# Fitting a minibinder to dCTP deaminase

The target, a bacterial dCTP deaminase: MGERDGVLSREQLLALLTGDPPLVRDLPAPDEQLQPHGIDLTVATVARYASKGQLGASDIARRLPEFEPIEPDSAGWWDLVPGPYLVRFSETVSLPPDCMAYARPRSSLLRCGVALHTAVWDAGYSGQGVALLVVYNPAGFRLQRSARIAQLVFHRLERPVAEGYRGAYQGERGETERRSSDRSDGG

The starting binder, 66 residues long: MSEAEERRAEWEERLVLLVLRYGMEENVRRFLRRRGATEAEIDAFVRLSRTDPAAGRALLRRILRR

Predicted complex (target, then binder):
Amino acid sequence: MGERDGVLSREQLLALLTGDPPLVRDLPAPDEQLQPHGIDLTVATVARYASKGQLGASDIARRLPEFEPIEPDSAGWWDLVPGPYLVRFSETVSLPPDCMAYARPRSSLLRCGVALHTAVWDAGYSGQGVALLVVYNPAGFRLQRSARIAQLVFHRLERPVAEGYRGAYQGERGETERRSSDRSDGG
Amino acid sequence: MSEAEERRAEWEERLVLLVLRYGMEENVRRFLRRRGATEAEIDAFVRLSRTDPAAGRALLRRILRR
């Protein structure tokens, strides 16, 4: 009674990681990423915001900005000047209808003068998620591909949602984010 | 075999060994079954993981890469 809700433990995470679909897949280093109460996520891509975004009272008025990918060097490093960036995680997360999640930045980021922000991860969401990374350190920040930047903490709902996540970003992957401004908005 | 399939096999190998190290044998068996392993292959892997880990890893690599 009641022991099935709350923050998922390591054993529960391992069981879900071996599930179908896996709770998280495409982990570069599962041994390093599995934590007692969560799973670390790693960075795959970094982009600049290159145009104005717009959000209205209705989703019809939503216009995402253009994103300009930044290529890392041959060893996979980005050398980031102060400012905001869109980062995409390496991992695909597939939340069952009875789990939601929050991400928290790894403390190494705040020690480097860097912030990381995500939205709530809705039950039923499946996709390669994104985060806002802001470099506040006036000296900049170096970031390597596959570096662990966030920990995702999973919460079991007392009851599954009847309908899972049905938003615009369901199934999102890196390539679609690169071309958001090229699509017609004839919605 | 695509690069994406090879990356999948690499992380799944690490995952299976990690899950087995935590004693969750039945989860490993179900996972391998979904990847098309026969019961004989699964039994062999679990036994080899205890008695000859290098042979166990070689068998696991074959299962995950077909």
């Amino acid at each position: 009674m009641g022991e099935r809700d709350g923050v998922l433990s390591r054993e529960q995470l391992l069981a879900l990681l071996t599930g179908d679909p896996p709770l998280v897949r495409d982990l570069p280093a599962p041994d390093e990423q599995l934590q007692p109460h969560g799973i670390d996520l790693t960075v795959a891509t970094v982009a600049r915001y290159a145009s104005k975004g717009q959000l209205g009272a209705s989703d019809i008025a939503r216009r995402l900005p253009e994103f300009e990918p930044i290529e890392p060097d041959s060893a996979g490093w980005w050398d980031l000047v102060p400012g905001p960036y869109l980062v995409r995680f390496s991992e695909t997360v597939s939340l069952p209808p009875d789990c939601m999640a929050y991400a928290r930045p790894r403390s190494s980021l705040l020690r480097c003068g860097v912030a990381l922000h995500t939205a709530v991860w809705d039950a039923g969401y499946s996709g390669q998620g994104v985060a806002l990374l802001v470099v506040y350190n006036p000296a900049g920040f170096r970031l390597q591909r596959s570096a662990r930047i966030a920990q995702l903490v999973f919460h079991r709902l007392e009851r599954p949602v009847a309908e899972g996540y049905r938003g615009a970003y369901q199934g999102e992957r890196g390539e679609t984010e690169r071309r958001s401004s090229d699509r017609s908005d004839g919605g | 075999m695509s690069e994406a399939e090879e990356r999948r096999a690499e992380w799944e190998e690490r995952l299976v060994l990690l899950v087995l190290r935590y004693g969750m044998e039945e989860n490993v068996r179900r996972f391998l079954r979904r990847r098309g392993a026969t019961e004989a292959e699964i039994d062999a892997f679990v036994r080899l993981s205890r008695t000859d880990p290098a042979a166990g890893r070689a068998l696991l690599r074959r299962i995950l890469r077909r």

The site combines helical target residues (R10, E11, L14, A15, L17, T18, P30 and D31) with loop residues (G19, D20, R25 to A29, and L34). The binder meets it through its first two helices and the loop between them.

Nothing here is measured in an assay: the structures and all effects on binding are a model's predictions. Substitutions are always in the binder, and each mutant is made from and compared with the working design, the best so far.

## 1. R21K/N27F

Is R21K/N27F predicted to gain or lose affinity relative to the starting binder?

It loses predicted affinity and is dropped. Binder position 21, in helix 1, makes no lasting target contact as either arginine or lysine. In helix 2, N27 only grazes the target's A15 and T18, while F27 rests against A15. These small differences do not explain the loss.

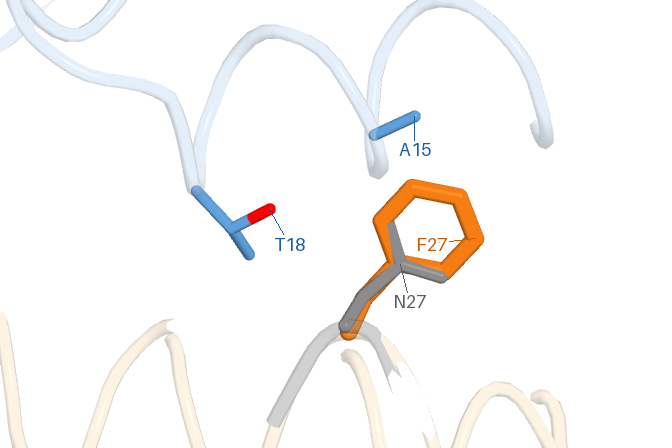
N27F near target A15 and T18, with the old side chain in gray, the new one in orange and target residues in blue. Here and below, any dashes link polar atoms that lie close in one sampled model; the description keeps to bonds found in a majority of the models.

## 2. V19M/F31L

Would swapping the working design for V19M/F31L improve predicted binding?

No, it is a large setback, and the model cannot place the mutant reliably. In the working design, V19 in helix 1 touches the target's L14 and T18, and F31 in helix 2 also meets T18. Both replacements are hydrophobic, so shape may matter here: methionine is longer than valine, and leucine lacks phenylalanine's flat ring.

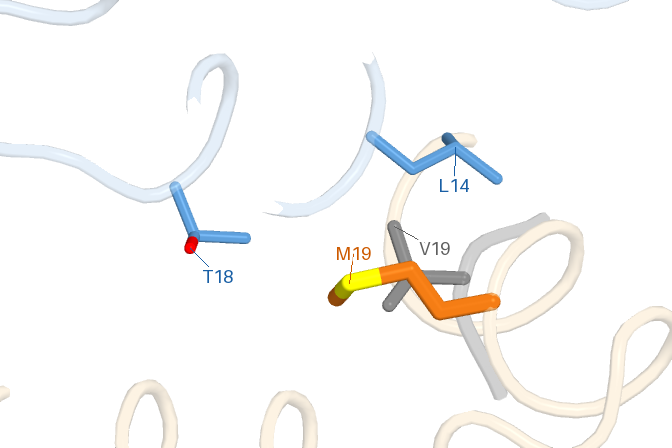
V19M beside target L14 and T18.

## 3. L15V/L18N

After L15V/L18N, is the binder expected to hold the target more or less tightly?

Apparently neither, so the working design stays. In helix 1, L15 touches the target's L17 and T18, whereas V15 meets P30. Binder L18 lies against the target's L14, D31 and L34; N18 keeps L34 and hydrogen-bonds to D31.

Elsewhere, binder Y22 gains target E11, binder R14 loses its hydrogen bond to the backbone of target P28, and binder R34 leaves target G19. The gains and losses may roughly cancel.

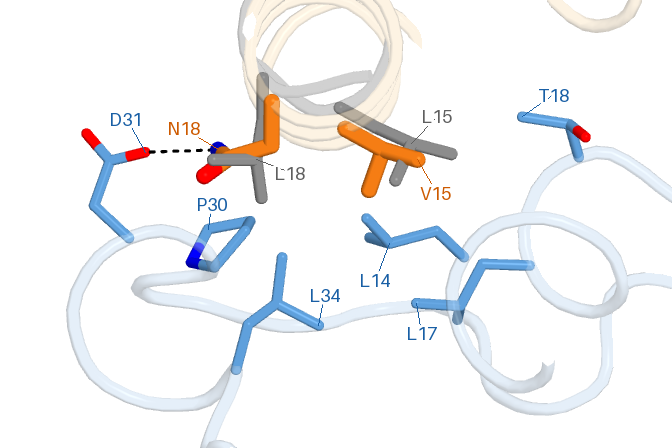
L18N and L15V among target L14, L17, T18, P30, D31 and L34.

## 4. W11V/R14N/F31S/R34H

Does W11V/R14N/F31S/R34H raise or lower predicted affinity?

It lowers it sharply, leaving no dependable model of the complex. In the working design's first helix, W11 covers the target's P22 and R25 to L27, while R14 bonds to the P28 backbone and touches P30. In the second, F31 meets target T18, and R34 bonds to that residue's backbone while lying along G19 and D20. All the replacements are smaller and may leave too little reach, but none can be singled out.

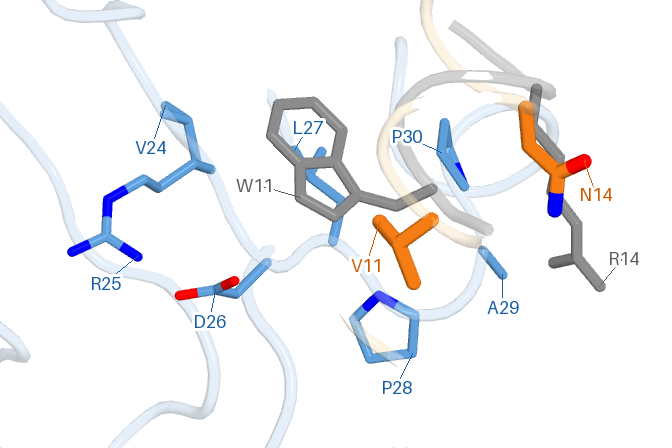
W11V and R14N along target residues V24 to P30.

## 5. R14K/V19L/F31L/R34K

Would R14K/V19L/F31L/R34K make a better predicted binder than the working design?

No, a far worse one. Like the residues they replace, K14 bonds to the target's P28 backbone and L19 touches its L14 and T18. But L31 has no lasting contact, K34 loses the bond to the T18 backbone and merely brushes T18 to D20, and binder L15 also leaves T18.

The losses cluster around that threonine, suggesting that the hold on it matters. Lysine keeps arginine's charge but lacks its broad hydrogen-bonding tip.

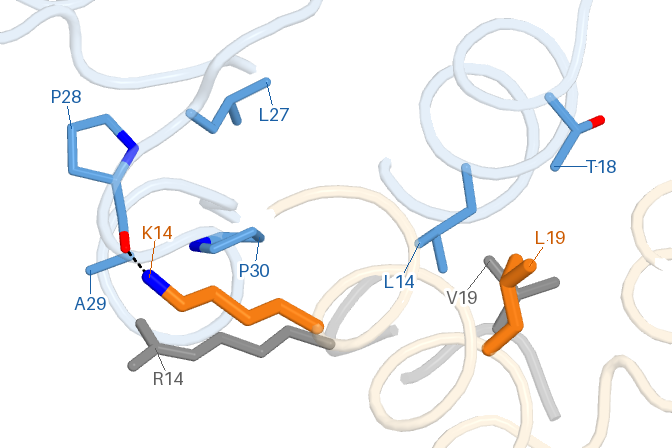
R14K and V19L with target L14, T18 and L27 to P30.

## 6. Y22V/N27L

With Y22V/N27L, does modelled binding tighten or weaken?

It weakens greatly. Y22, in helix 1, lies against the target's R10 and L14, which the short V22 hardly reaches. L27 makes firmer contact than asparagine, settling on target L14 and A15. Yet binder L18 and V19 both lose target L14, and V19 also loses T18. Removing the ring may loosen this whole hydrophobic patch, or the new leucine may displace its neighbors.

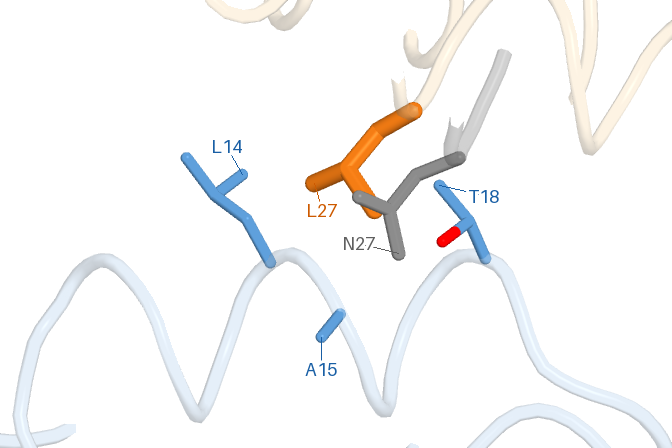
N27L near target L14, A15 and T18.

## 7. L15F/F31L

Is L15F/F31L expected to gain or lose affinity?

It is expected to lose a great deal, and its position on the target is uncertain. A bulky ring replaces the leucine touching target L17 and T18, while the ring at binder position 31 is removed. Crowding at 15 is possible, but F31L also appears in mutants 2 and 5, both large losses, making it a recurring suspect.

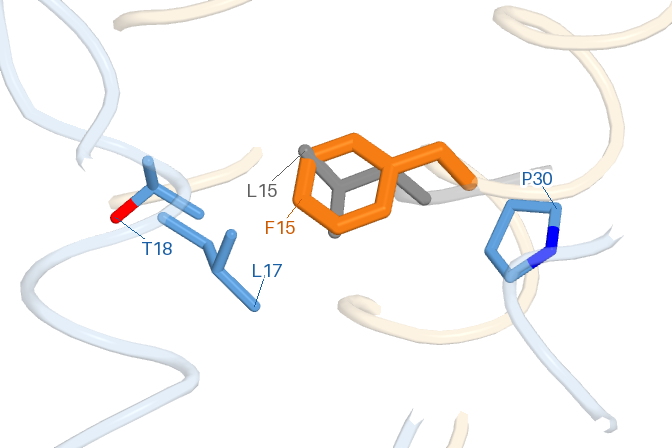
L15F beside target L17, T18 and P30.

## 8. R14V/M24L

Would adopting R14V/M24L improve predicted binding?

No, it is a setback. V14 still touches the target's P30, but its side chain cannot make arginine's hydrogen bond to the P28 backbone. In the binder's loop, M24 spans target E11, L14 and A15, while L24 meets only L14. Binder W11 gains a hydrogen bond to target D26, which apparently does not make up for the shorter reach at these positions.

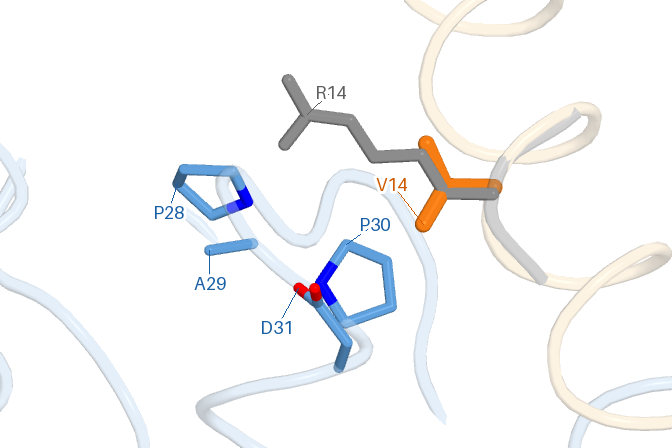
R14V near target P28, A29, P30 and D31.

## 9. N27Q/R34H

After N27Q/R34H, is the predicted grip stronger or weaker?

Weaker, it seems. Q27 reaches further than asparagine, touching the target's A15 and hydrogen-bonding to T18. H34, however, gives up arginine's bond to the T18 backbone and its contact with G19, and only skims D20. The shorter, mostly neutral histidine probably costs more than the glutamine adds.

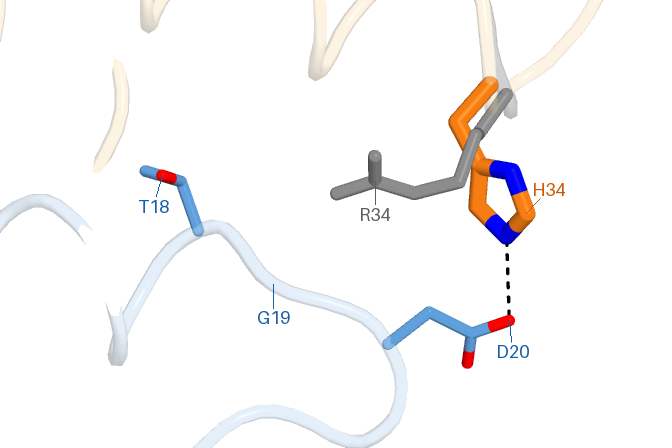
R34H beside target T18, G19 and D20.

## 10. W11S/N27H/V46I/R61Q

Does W11S/N27H/V46I/R61Q gain or lose predicted affinity?

It gains, and becomes the working design. S11 gives up tryptophan's broad coverage of the target loop, but keeps D26 and hydrogen-bonds to the L27 backbone. H27 sits against target A15, closer than asparagine. Positions 46 and 61, in helices 3 and 4, have no lasting target contact before or after.

Binder L15 shifts from target T18 to P30, and binder R8 comes near the like-charged target R25. A small polar residue may seat helix 1 better against the loop, though the credit belongs to the set.

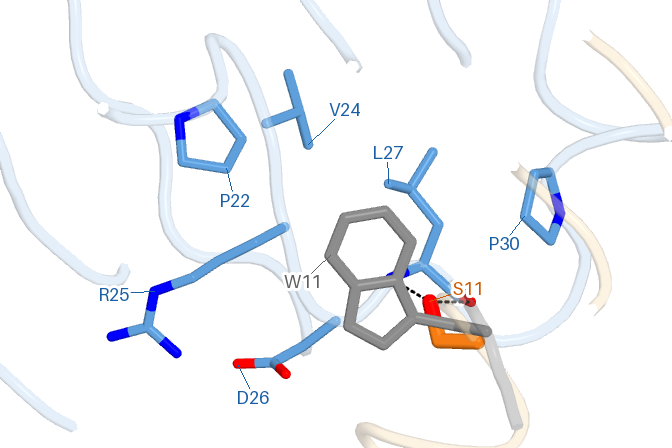
W11S with target P22, V24 to L27, and P30.

## 11. R8E/S11Q/R14E/M24E

Would R8E/S11Q/R14E/M24E be a predicted improvement on the working design?

No, it is a severe setback, with no trustworthy binding arrangement. Binder R8, in helix 1, sits near target R25 but also forms a salt bridge with D26. The mutant reverses that charge, enlarges S11, replaces the R14 that bonds to target P28, and puts an acid in place of the M24 touching target L14 and A15. Repulsion from the target's acidic E11, D26 and D31 is a plausible cause.

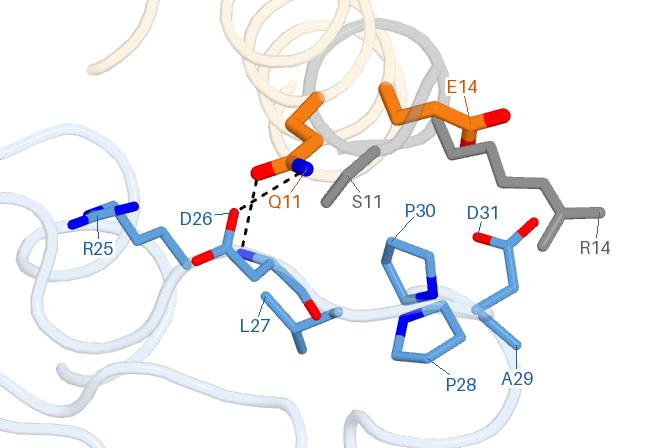
S11Q and R14E along target residues R25 to D31.

## 12. R14W/R34K

After R14W/R34K, should the binder hold on more or less tightly?

Much less tightly, by prediction, and the model finds no convincing placement. The arginines being replaced hydrogen-bond to the target backbone, R14 at P28 and R34 at T18. A rigid tryptophan may be unable to follow arginine's path, and lysine at 34 already misses its bond in mutant 5.

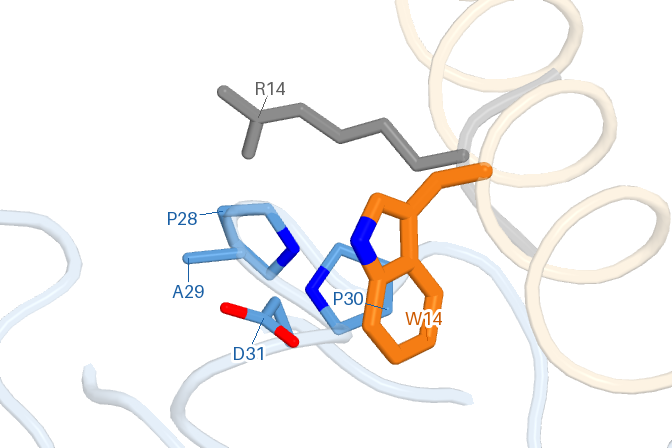
R14W near target P28, A29, P30 and D31.

## 13. S11A/F31R

Does predicted affinity rise or fall with S11A/F31R?

It falls steeply. A11 still touches the target's D26 but, lacking a hydroxyl, loses the bond to the L27 backbone. R31 meets target T18, as phenylalanine does. Binder H27 even gains T18, and binder R34 adds a bond to the target's G19 backbone. The lost serine bond, or a charge replacing a hydrophobic ring, may contribute, but the contacts hardly account for so large a drop.

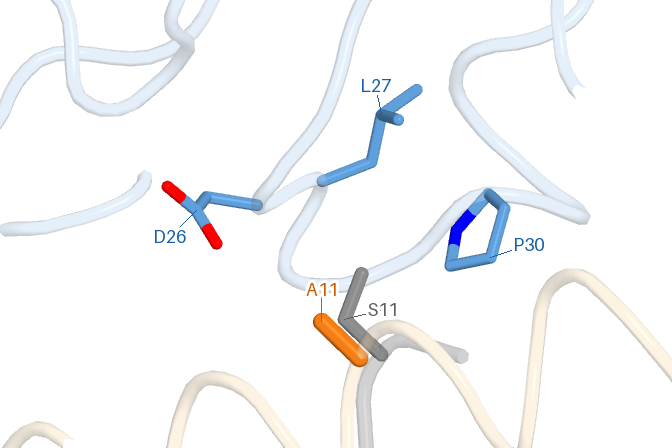
S11A beside target D26, L27 and P30.

## 14. M24R/H27Y

Would swapping the working design for M24R/H27Y improve predicted binding?

Yes, and both substitutions are carried forward. R24 trades methionine's contacts with target L14 and A15 for a salt bridge to E11. Where histidine meets only A15, Y27 covers target L14, A15 and T18 and hydrogen-bonds to E11.

Binder R30 also gains hydrogen bonds to the target's T18 and A15 backbone, while binder L18 loses target L14. The pair probably helps by giving the acidic E11 polar partners while the tyrosine ring covers the hydrophobic surface nearby.

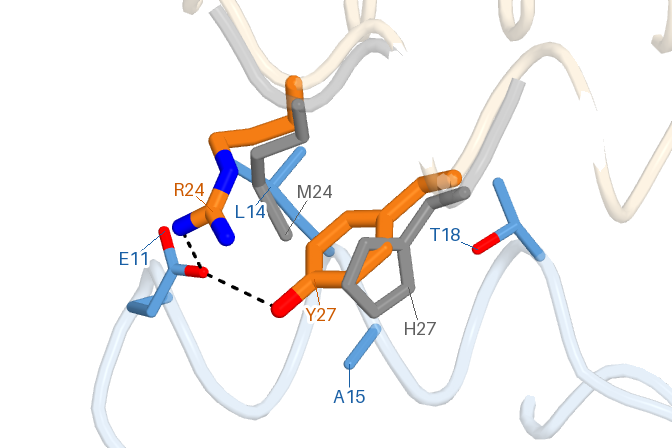
H27Y and M24R with target E11, L14, A15 and T18.

## 15. R8E/L15Y/L18I/R35V

With R8E/L15Y/L18I/R35V, is modelled binding stronger or weaker?

Far weaker, and the mutant cannot be placed with any assurance. R8E removes the positive partner of target D26. L15Y adds bulk where leucine meets target L17 and P30, and L18I alters the branching against target P30, D31 and L34. R35, in helix 2, has no lasting target contact to lose. Charge repulsion and crowding are both possible.

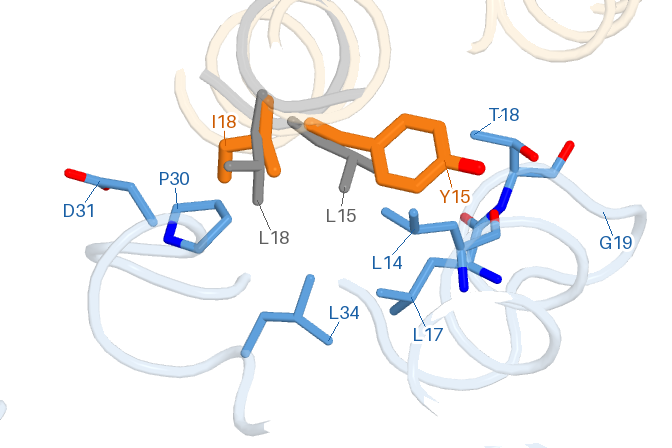
L15Y and L18I laid onto the working design's pose, with target L14, L17, T18, G19, P30, D31 and L34.

## What the target asks of a binder

The best design is mutant 14, which differs from the start by W11S/M24R/N27Y/V46I/R61Q. It is predicted to bind far better than the starting binder, and its interface is modelled with confidence.

Its sequence: MSEAEERRAESEERLVLLVLRYGREEYVRRFLRRRGATEAEIDAFIRLSRTDPAAGRALLQRILRR

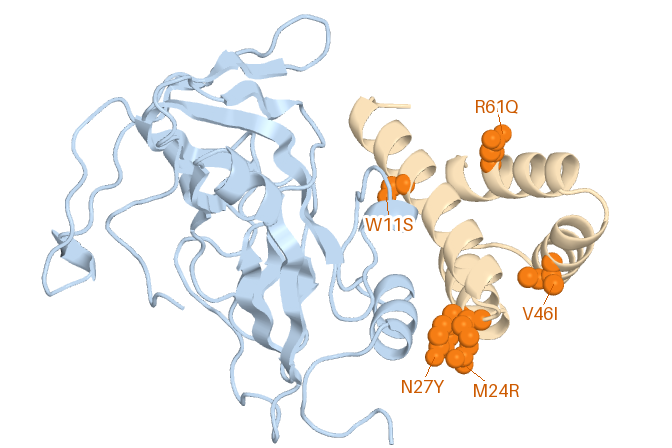
The whole final complex, with the target in pale blue, the binder in pale orange and side chains that differ from the start as orange spheres.

No substitution is tested alone, so these preferences are inferences. Along the target's R25 to D31 stretch, the predictions favor a positive R8 facing D26, a small hydrogen-bonding S11 at the L27 backbone, and a long R14 that bonds to the P28 backbone and, in the final design, forms a salt bridge with D31.

In the center, they favor modestly sized residues at binder positions 15, 18 and 19. Leucine, leucine and valine serve here, though L15V/L18N is tolerated. Around the target's R10 to A15, they favor R24 and Y27 as partners for E11, with the Y22 and Y27 rings against L14. Target T18 is best surrounded by the binder's F31 ring and hydrogen bonds from R30 and R34.

The predictions argue against acidic residues at binder positions 8, 14 and 24, rings at 15, longer side chains at 19 and a short one at 22. Every mutant that replaces R14, F31 or R34 is predicted to bind worse, even when the replacement is chemically similar.